Scientist: The target is a HAD-IA family hydrolase from Marinospirillum sp.: MHRIQLIIFDLDGTLLDTAPEVTLAANDALEEAGLRAISLEQTRQWVGRGAENFLEKALEFSAGQKKVVFAELLARFYYFYEKYSGTRSYLYPSAKEVVQYFHQQGKRLAVLTNKFKAGADKTLQAHGLYDYFDEVLGGDSFADKKPNPVGVHYLLDKYRVAPDEVLFLGDSSHDVQTAHQAGVKVWVFPHGYNHGEPLAASNPDRILTGFDELLQRL

The starting binder is a nanobody: QVQLVETGGGLVQAGGSLRLSCAASGNTSNIERMGWFRQAPGKQRELVAAIFDTGFLSYADSVKGRFTISRDNTKGSVYLQMNSLKPEDTAVYYCAAANLIEGHRTETYWGRGTQVTVSS

The two are predicted to dock like this:
């Protein structure tokens, strides 16, 4: 840990359980379009690859035989998602304490999420986390999302840190793949969203039980 | 406020080249990044290339090796050199600038777009 200068956090399923507000936003958009609602559990299975990917899966389930203009549904989803960002999300135990600890130790802190940046900013603000982060990068910050390593490469360049000075904290195989492609260490939490697949199969450097275990290792 | 004006679009045969230009004016001192988005009919707008205030460059995988973004810092202009064009590159291309407003929060400004059409 003393060599680590930059900690990169995923947001959804890592710092915050955001599935409830995603579900609320999706259901408002779906109901406006006359489509059936999705469940919280379906949201947990589908989040993590960006809003467009999530909504495609939700529409495939909800549409039946109805014709829907996806671009219009997506615009309504973004409207509701931004509206509800930070209103139905919950910090995982000790998540804020870990962020505060690294900030107090003078580490660079960044969020790298496939969630759109405006929603990520608003969610972090609502939970009092925003000001601890030196950078918040969303799914719309670069041409490609995780597992593309571009966001990590940007942070390495911006802060002039070597890959072995970086710890990536996530909850999914996409986070592991991102870190592997960038040559950085990745630790993952099982409390998030990995599409029902075993996290160990992605070969993370460590699987933690939660942020409490991370604090013990500091 | 930032105003963005694109030029350089047009019709070109597959394998050809175009150079897009984006002139930025107004309050340009806090621009974190500038870039090019494109939108084909019935498709979502997608980021094609970006240049950050740090000099960092980012490209969509679909255009790597064919497109080059560059910036003239004295004029505040951004350019997209598009080589080896393919019919799937046909789209309206938009210049965009993300302006820092507080901390690392940004506000995005858009140009009106310029049409690029690649015939087979």
């Amino acid at each position: 840990m003393h060599r680590i200068q930059l900690i990169i956090f995923d947001l959804d399923g890592t710092l915050l359980d955001t599935a409830p507000e995603v579900t609320l936003a999706a259901n408002d958009a779906l109901e406006e379009a006359g489509l059936r609602a999705i469940s919280l559990e379906q949201t947990r299975q589908w989040v993590g690859r960006g809003a467009e990917n999530f909504l495609e899966k939700a529409l495939e389930f909800s549409a039946g035989q109805k014709k829907v203009v996806f671009a219009e549904l997506l615009a309504r989803f973004y409207y509701f998602y931004e509206k509800y960002s930070g209103t139905r999300s919950y910090l995982y135990p000790s998540a804020k304490e870990v962020v505060q600890y690294f900030h107090q130790q003078g580490k660079r802190l960044a969020v790298l999420t496939n969630k759109f940046k405006a929603g990520a900013d608003k969610t972090l603000q609502a939970h009092g986390l925003y000001d601890y982060f030196d950078e918040v990068l969303g799914g719309d910050s670069f041409a490609d999302k995780k597992p593309n390593p571009v966001g990590v490469h940007y942070l390495l360049d911006k802060y002039r840190v070597a890959p072995d000075e970086v710890l990536f904290l996530g909850d999914s195989s996409h986070d592991v793949q991102t870190a592997h492609q960038a040559g950085v260490k990745v630790w993952v939490f099982p409390h998030g969203y990995n599409h029902g697949e075993p996290l160990a199969a992605s070969n993370p450097d460590r699987i933690l039980t939660g942020f409490d275990e991370l604090l013990q290792r500091l | 406020q930032v105003q963005l004006v694109e030029t350089g679009g047009g019709l070109v045969q597959a394998g050809g080249s175009l150079r897009l230009s984006c002139a930025a004016s107004g309050n340009t001192s806090n621009i974190e990044r500038m870039g090019w988005f494109r939108q084909a009919p019935g498709k979502q707008r997608e980021l094609v290339a970006a240049i950050f205030d740090t000099g960092f460059l980012s490209y969509a995988d679909s255009v790597k090796g064919r497109f080059t973004i560059s910036r003239d810092n004295t004029k505040g202009s951004v350019y997209l050199q598009m080589n080896s064009l393919k019919p799937e590159d046909t789209a309206v291309y938009y210049c965009a600038a993300a302006n820092l407003i507080e901390g690392h929060r940004t506000e995005t400004y858009w140009g009106r777009g310029t049409q690029v059409t690649v015939s087979s």

Where does it sit?

Colleague: Counting sequentially along each chain, rather than by an antibody scheme, the binder's CDR2 residues F52 and F56 lie against the target's F142 and the helix carrying V150, H153, Y154 and D157. In CDR3, H104 and R105 meet the target's Y130, with H104 also reaching F133 through V136. Framework residues Q44 and L47 touch the target's L74, F142 and A143. All structures and binding effects here are computed, not measured, and may be mistaken.

Scientist: Each swap is in the binder, compared with the parent, the best design so far. Is T106->A in CDR3 harmful or helpful?

Colleague: Harmful, the predictions suggest. T106 only grazes the target's K117, yet the alanine variant has no reliable pose. So light a contact doesn't explain the loss.

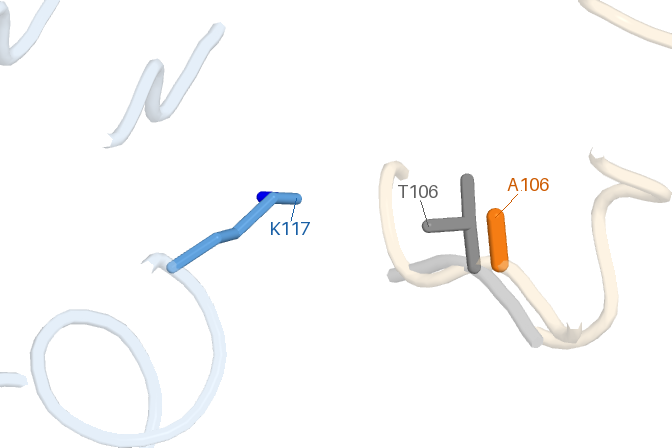
T106->A beside the target's K117, with the old side chain gray, the new one orange and target residues blue. These views use one predicted model apiece and draw its polar contacts as dashes; a bond that most other predictions lack is treated as absent in the text.

Scientist: If we make F52->Y, do we lose affinity?

Colleague: Yes, predicted affinity falls sharply. F52 nestles against the target's F142 and Y154, while tyrosine yields no trustworthy placement. Its added hydroxyl may be unwelcome among those rings.

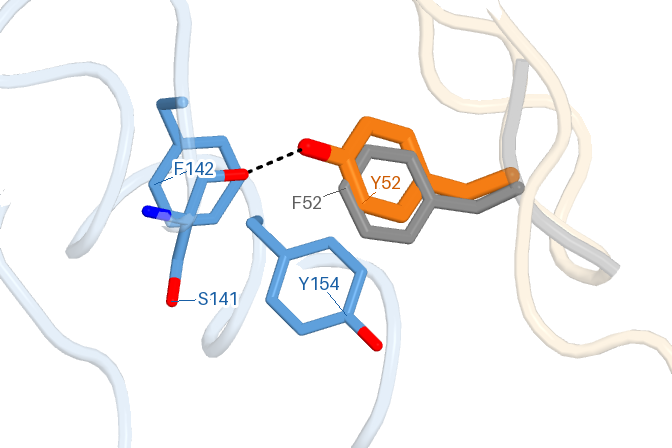
F52->Y with the target's S141, F142 and Y154.

Scientist: Might Y59->H in CDR2 be expected to bind more poorly?

Colleague: No; it should bind better, and it becomes the parent. Either side chain only skims the target's A143 and D144, but the binder's D61 now rests against D144 and hydrogen-bonds to N148. The benefit may be indirect, with the smaller ring letting this stretch settle.

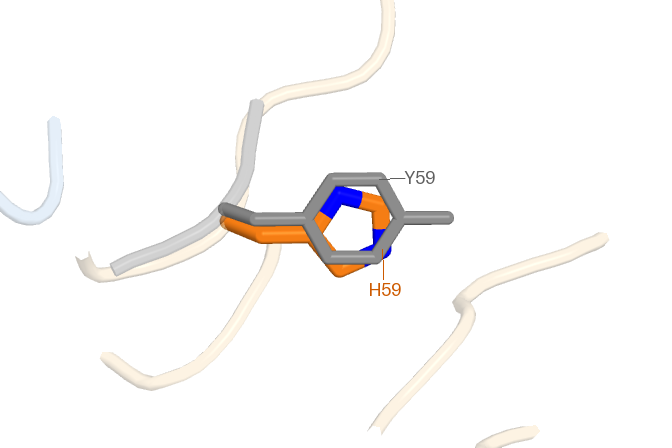
Y59->H, with no target residue close enough to draw.

Scientist: Would H104->W bind less well than the parent?

Colleague: Yes, far less well in the model. Histidine hydrogen-bonds to the target's Y130 and the backbone of F133, and touches E135 and V136. Tryptophan gives these up and lands by S141, while the binder's R105 leaves Y130. The larger ring probably doesn't suit this polar spot.

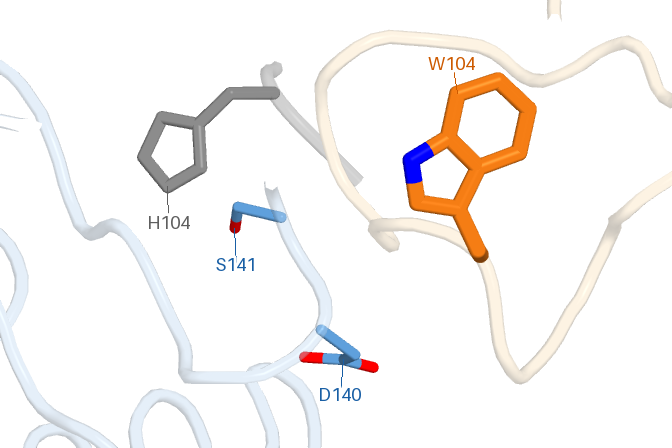
H104->W with the target's D140 and S141, the old binder laid onto the new pose.

Scientist: Explain whether G103->R with H104->K gains or loses affinity.

Colleague: It gains predicted affinity, and both swaps are carried forward. G103 has no steady contact, whereas arginine brushes the target's F133 and D134. Lysine stays against Y130 and hydrogen-bonds to the backbones of Y130 and F133, although the binder's R105 loses Y130 and Q44 loses A71. Positive charge plausibly suits a patch containing D131, D134 and E135, but neither swap can take the credit alone.

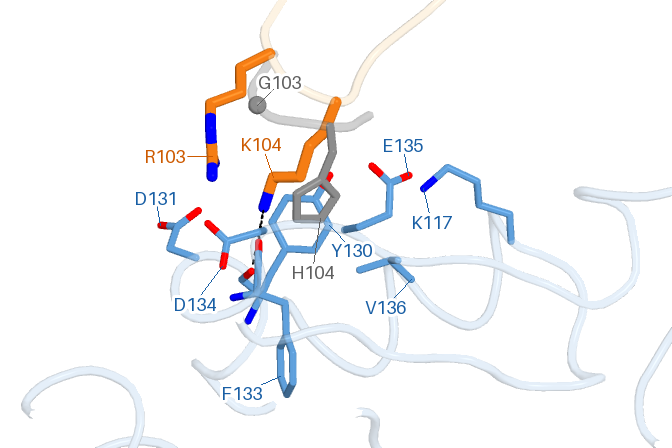
G103->R and H104->K near the target's Y130, F133, D134 and E135.

Scientist: Is T54->P with R103->L harmful or helpful?

Colleague: Very harmful, by prediction, leaving no dependable pose. In the parent, T54 in CDR2 lightly touches the target's Y154 and D157, and R103 sits by D134. Proline restricts the backbone and leucine removes a charge; either could matter.

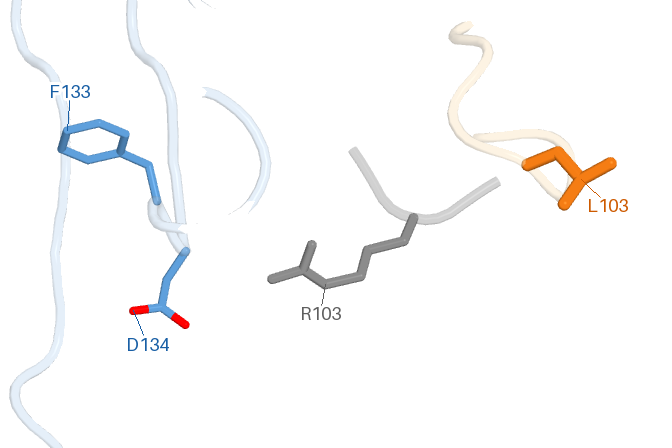
R103->L by the target's F133 and D134, laid onto the earlier pose.

Scientist: If we make T54->P alone, do we lose affinity?

Colleague: Yes, a large drop is expected. The light contacts with the target's Y154 and D157 vanish and the binder shifts, perhaps because proline distorts CDR2. This swap could account for the previous result without any effect of leucine.

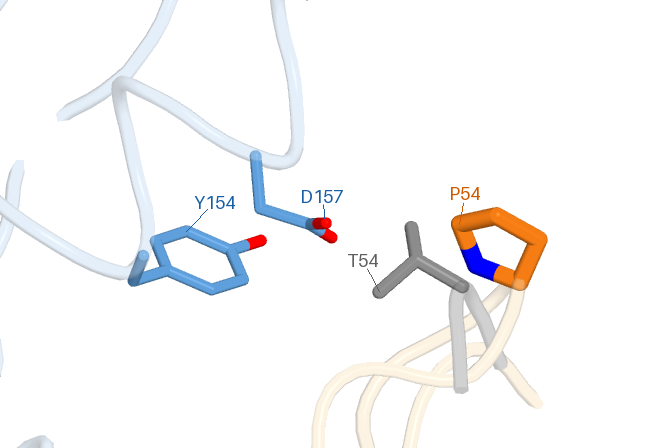
T54->P with the target's Y154 and D157.

Scientist: Might F52->L with F56->I be expected to bind more poorly?

Colleague: Yes, much poorer binding is expected, with no convincing pose. Together the two rings cover the target's F142, V150, H153, Y154 and D157. Branched side chains stay hydrophobic but may not reproduce that broad, flat contact.

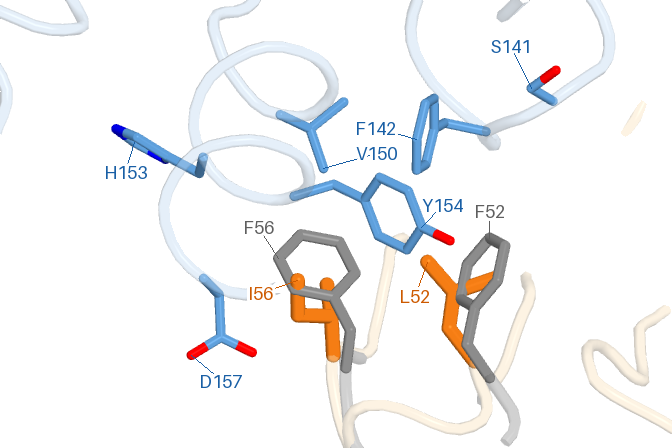
F52->L and F56->I with the target's F142, V150, H153, Y154 and D157.

Scientist: Would K104->W bind less well than the parent?

Colleague: Yes, far less well, as modelled. Tryptophan touches the target's Q125 and Y130, and its backbone bonds to Y130. The binder's R33 and R103 also gain hydrogen bonds. But lysine's bonds to the Y130 and F133 backbones are gone, which suggests those are hard to replace.

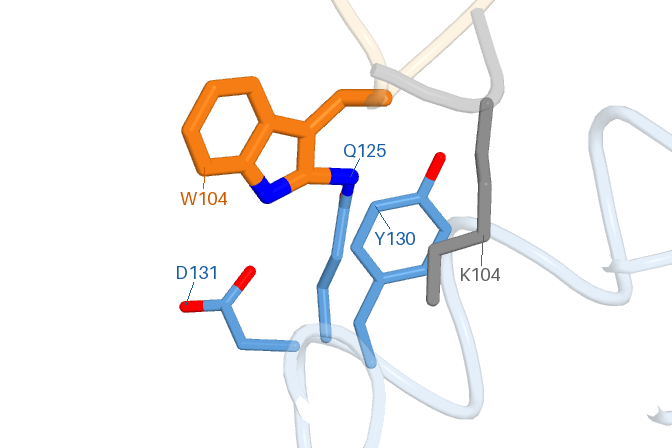
K104->W with the target's Q125, Y130 and D131, the old binder laid onto the new pose.

Scientist: Explain whether F56->L with R103->V gains or loses affinity.

Colleague: It loses a great deal of predicted affinity and has no reliable placement. It removes both the ring on the target's V150 to D157 helix and the charge near D134, so their effects can't be separated.

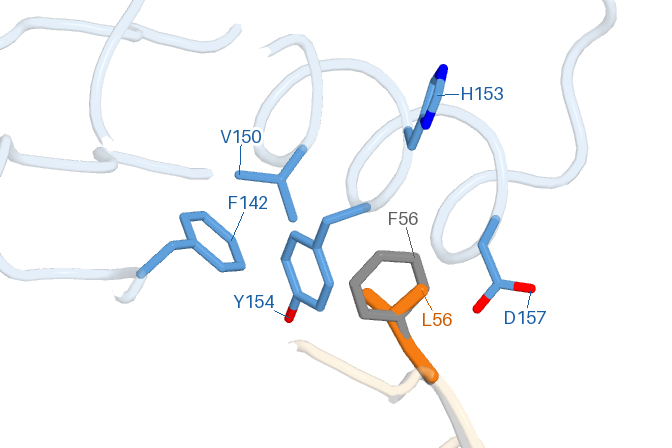
F56->L by the target's V150, H153, Y154 and D157, laid onto the earlier pose.

Scientist: Is F52->L by itself harmful or helpful?

Colleague: Strongly harmful, according to the model, and the pose becomes uncertain. Leucine seems a poor substitute for a ring against the target's F142 and Y154, so hydrophobicity alone is apparently insufficient.

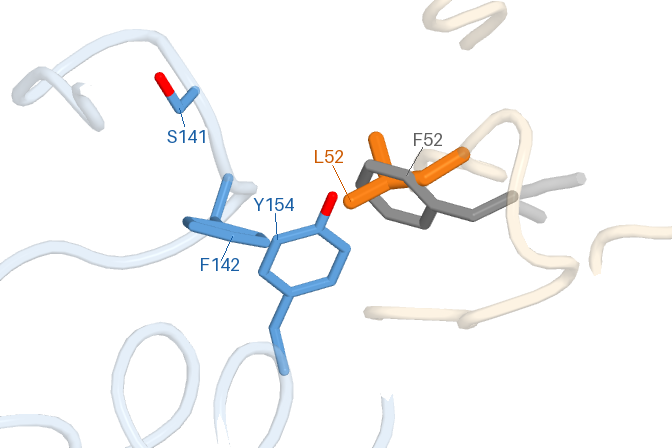
F52->L with the target's S141, F142 and Y154.

Scientist: If we make F56->Y and S58->N, do we lose affinity?

Colleague: Yes, predicted affinity falls. Tyrosine keeps the contacts with the target's helix. Where S58 in CDR2 just brushes F142 and V150, asparagine leans on F142 and hydrogen-bonds to the A143 backbone. The binder's K104 also gains contact with F133. These contacts don't account for the decline, and neither swap is isolated.

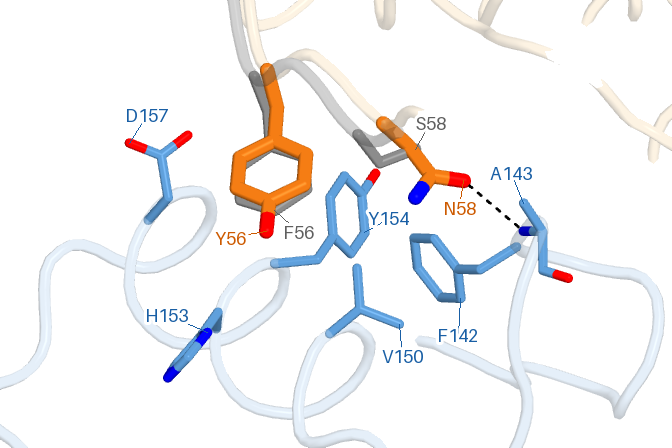
F56->Y and S58->N with the target's F142, A143, V150, H153 and Y154.

Scientist: Might T54->M be expected to bind more poorly?

Colleague: Yes, it should bind far more poorly, and no credible pose emerges. Threonine is only at the fringe of the target's Y154 and D157. Methionine might crowd them or unsettle the loop, but the contacts don't say.

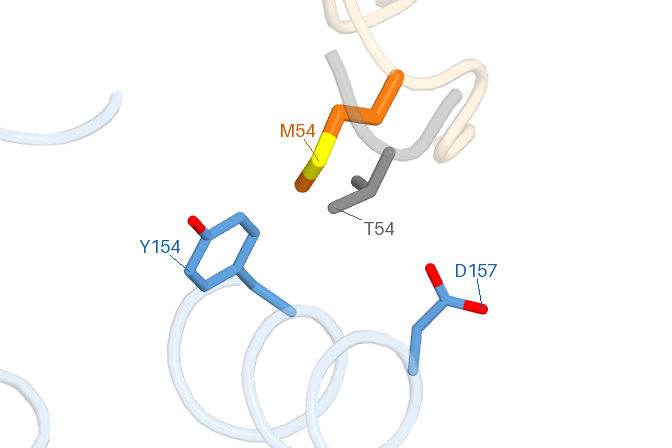
T54->M with the target's Y154 and D157.

Scientist: Would F56->A bind less well than the parent?

Colleague: Yes, the prediction is much weaker binding, without a dependable pose. A methyl group presumably cannot span the target's V150, H153, Y154 and D157 as the ring does.

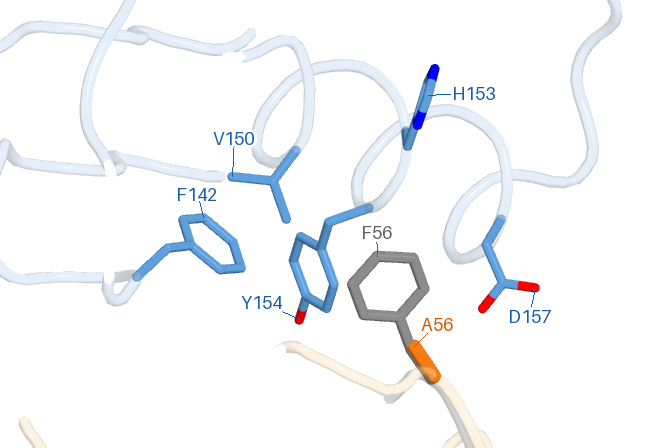
F56->A by the target's V150, H153, Y154 and D157, laid onto the earlier pose.

Scientist: Explain whether S58->D gains or loses affinity.

Colleague: It gains predicted affinity and becomes the parent. Serine's glancing contacts with the target's F142 and V150 become close ones, and aspartate hydrogen-bonds to the A143 backbone. Its reach and carboxylate seem to suit that backbone NH. Asparagine also bonds to A143, but its accompanying F56->Y prevents a clean comparison.

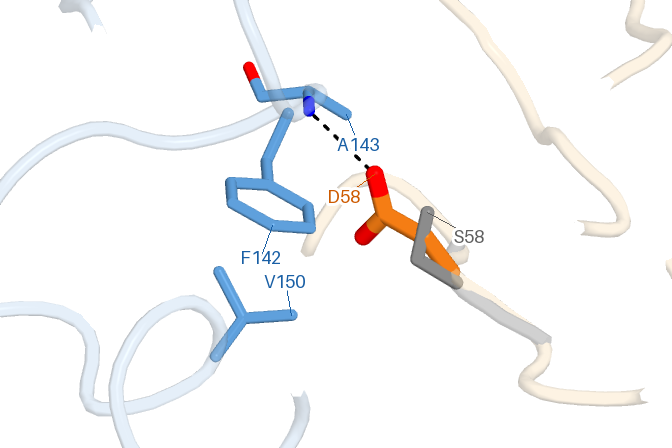
S58->D with the target's F142, A143 and V150.

Scientist: Is F52->Y with T54->E harmful or helpful?

Colleague: Very harmful, the model indicates. Tyrosine keeps the target's Y154 but loses F142, and glutamate brings a negative charge close to D157, where repulsion is likely. The binder's K104 loses its bond to the Y130 backbone, though R103 gains a bond to Y130. Since F52->Y also fares badly alone, glutamate's share is unclear.

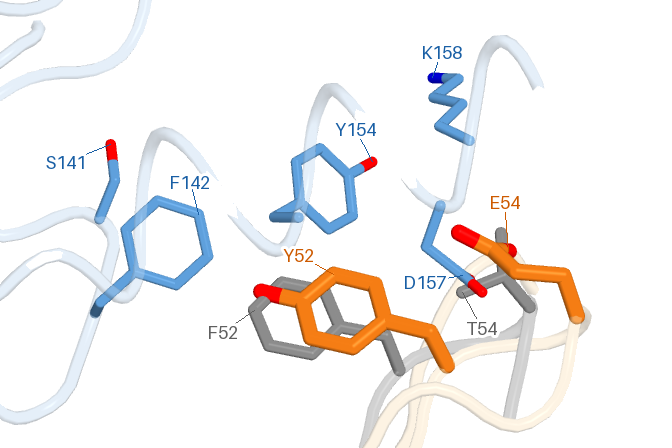
F52->Y and T54->E with the target's F142, Y154, D157 and K158.

Scientist: If we make F52->A, do we lose affinity?

Colleague: Yes, a loss is predicted. Alanine loses the target's F142 and scarcely reaches Y154, while the binder's R33 gains a hydrogen bond to the S141 backbone. The drop is smaller than with leucine or tyrosine, albeit from different parents, so a gap may cost less than an ill-fitting side chain.

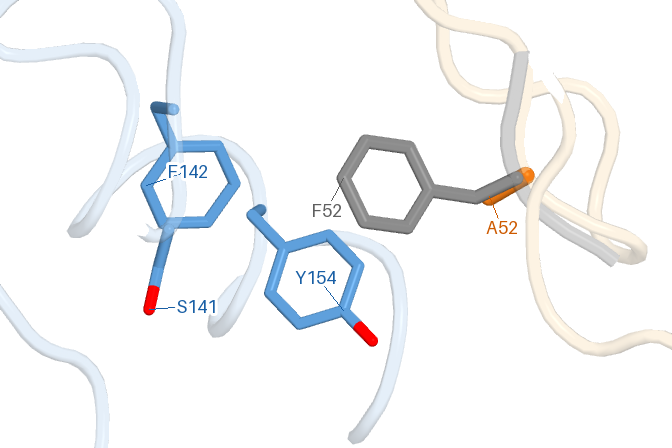
F52->A with the target's S141, F142 and Y154.

Scientist: Might D58->T be expected to bind more poorly?

Colleague: Yes, much poorer binding is expected. Threonine loses the bond to the target's A143 backbone and only skims F142 and V150. Like serine, it may have too little reach.

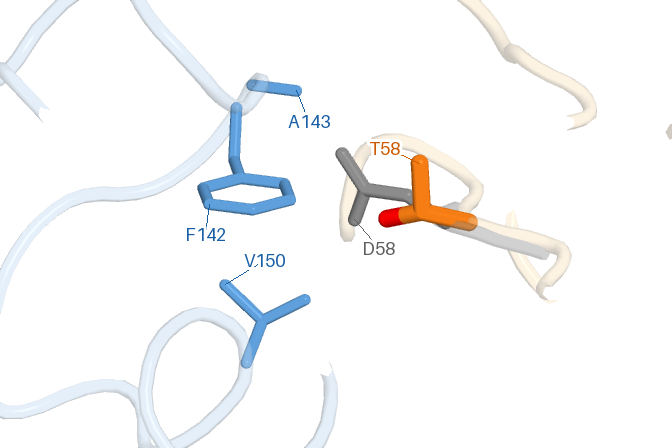
D58->T with the target's F142, A143 and V150.

Scientist: Which design comes out best overall?

Colleague: The one carrying S58->D, Y59->H, G103->R and H104->K, which is predicted to bind far better than the start, with a confidently modelled interface: QVQLVETGGGLVQAGGSLRLSCAASGNTSNIERMGWFRQAPGKQRELVAAIFDTGFLDHADSVKGRFTISRDNTKGSVYLQMNSLKPEDTAVYYCAAANLIERKRTETYWGRGTQVTVSS

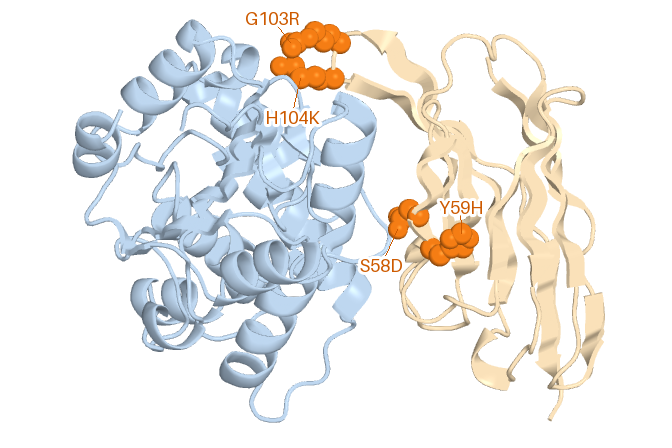
The final complex, target pale blue and binder pale orange, with side chains that differ from the start as orange spheres.

Scientist: So what does this target want from a binder?

Colleague: The predictions favor phenylalanines at binder positions 52 and 56, covering the target's F142 and the helix around Y154. They favor aspartate at 58, reaching the A143 backbone, and histidine at 59, with D61 bonding to N148. In CDR3 they favor R103 and K104 as a pair: in the final model, arginine forms a salt bridge with the target's D134, and lysine bonds to the Y130 and F133 backbones. Framework Q44 and L47 add contact with L74, F142 and A143.

They argue against tyrosine, leucine or alanine at 52, alanine at 56, serine or threonine at 58, and tryptophan at 104. They also favor keeping T54 and T106, since even these lightly touching positions lose predicted affinity with every replacement tried.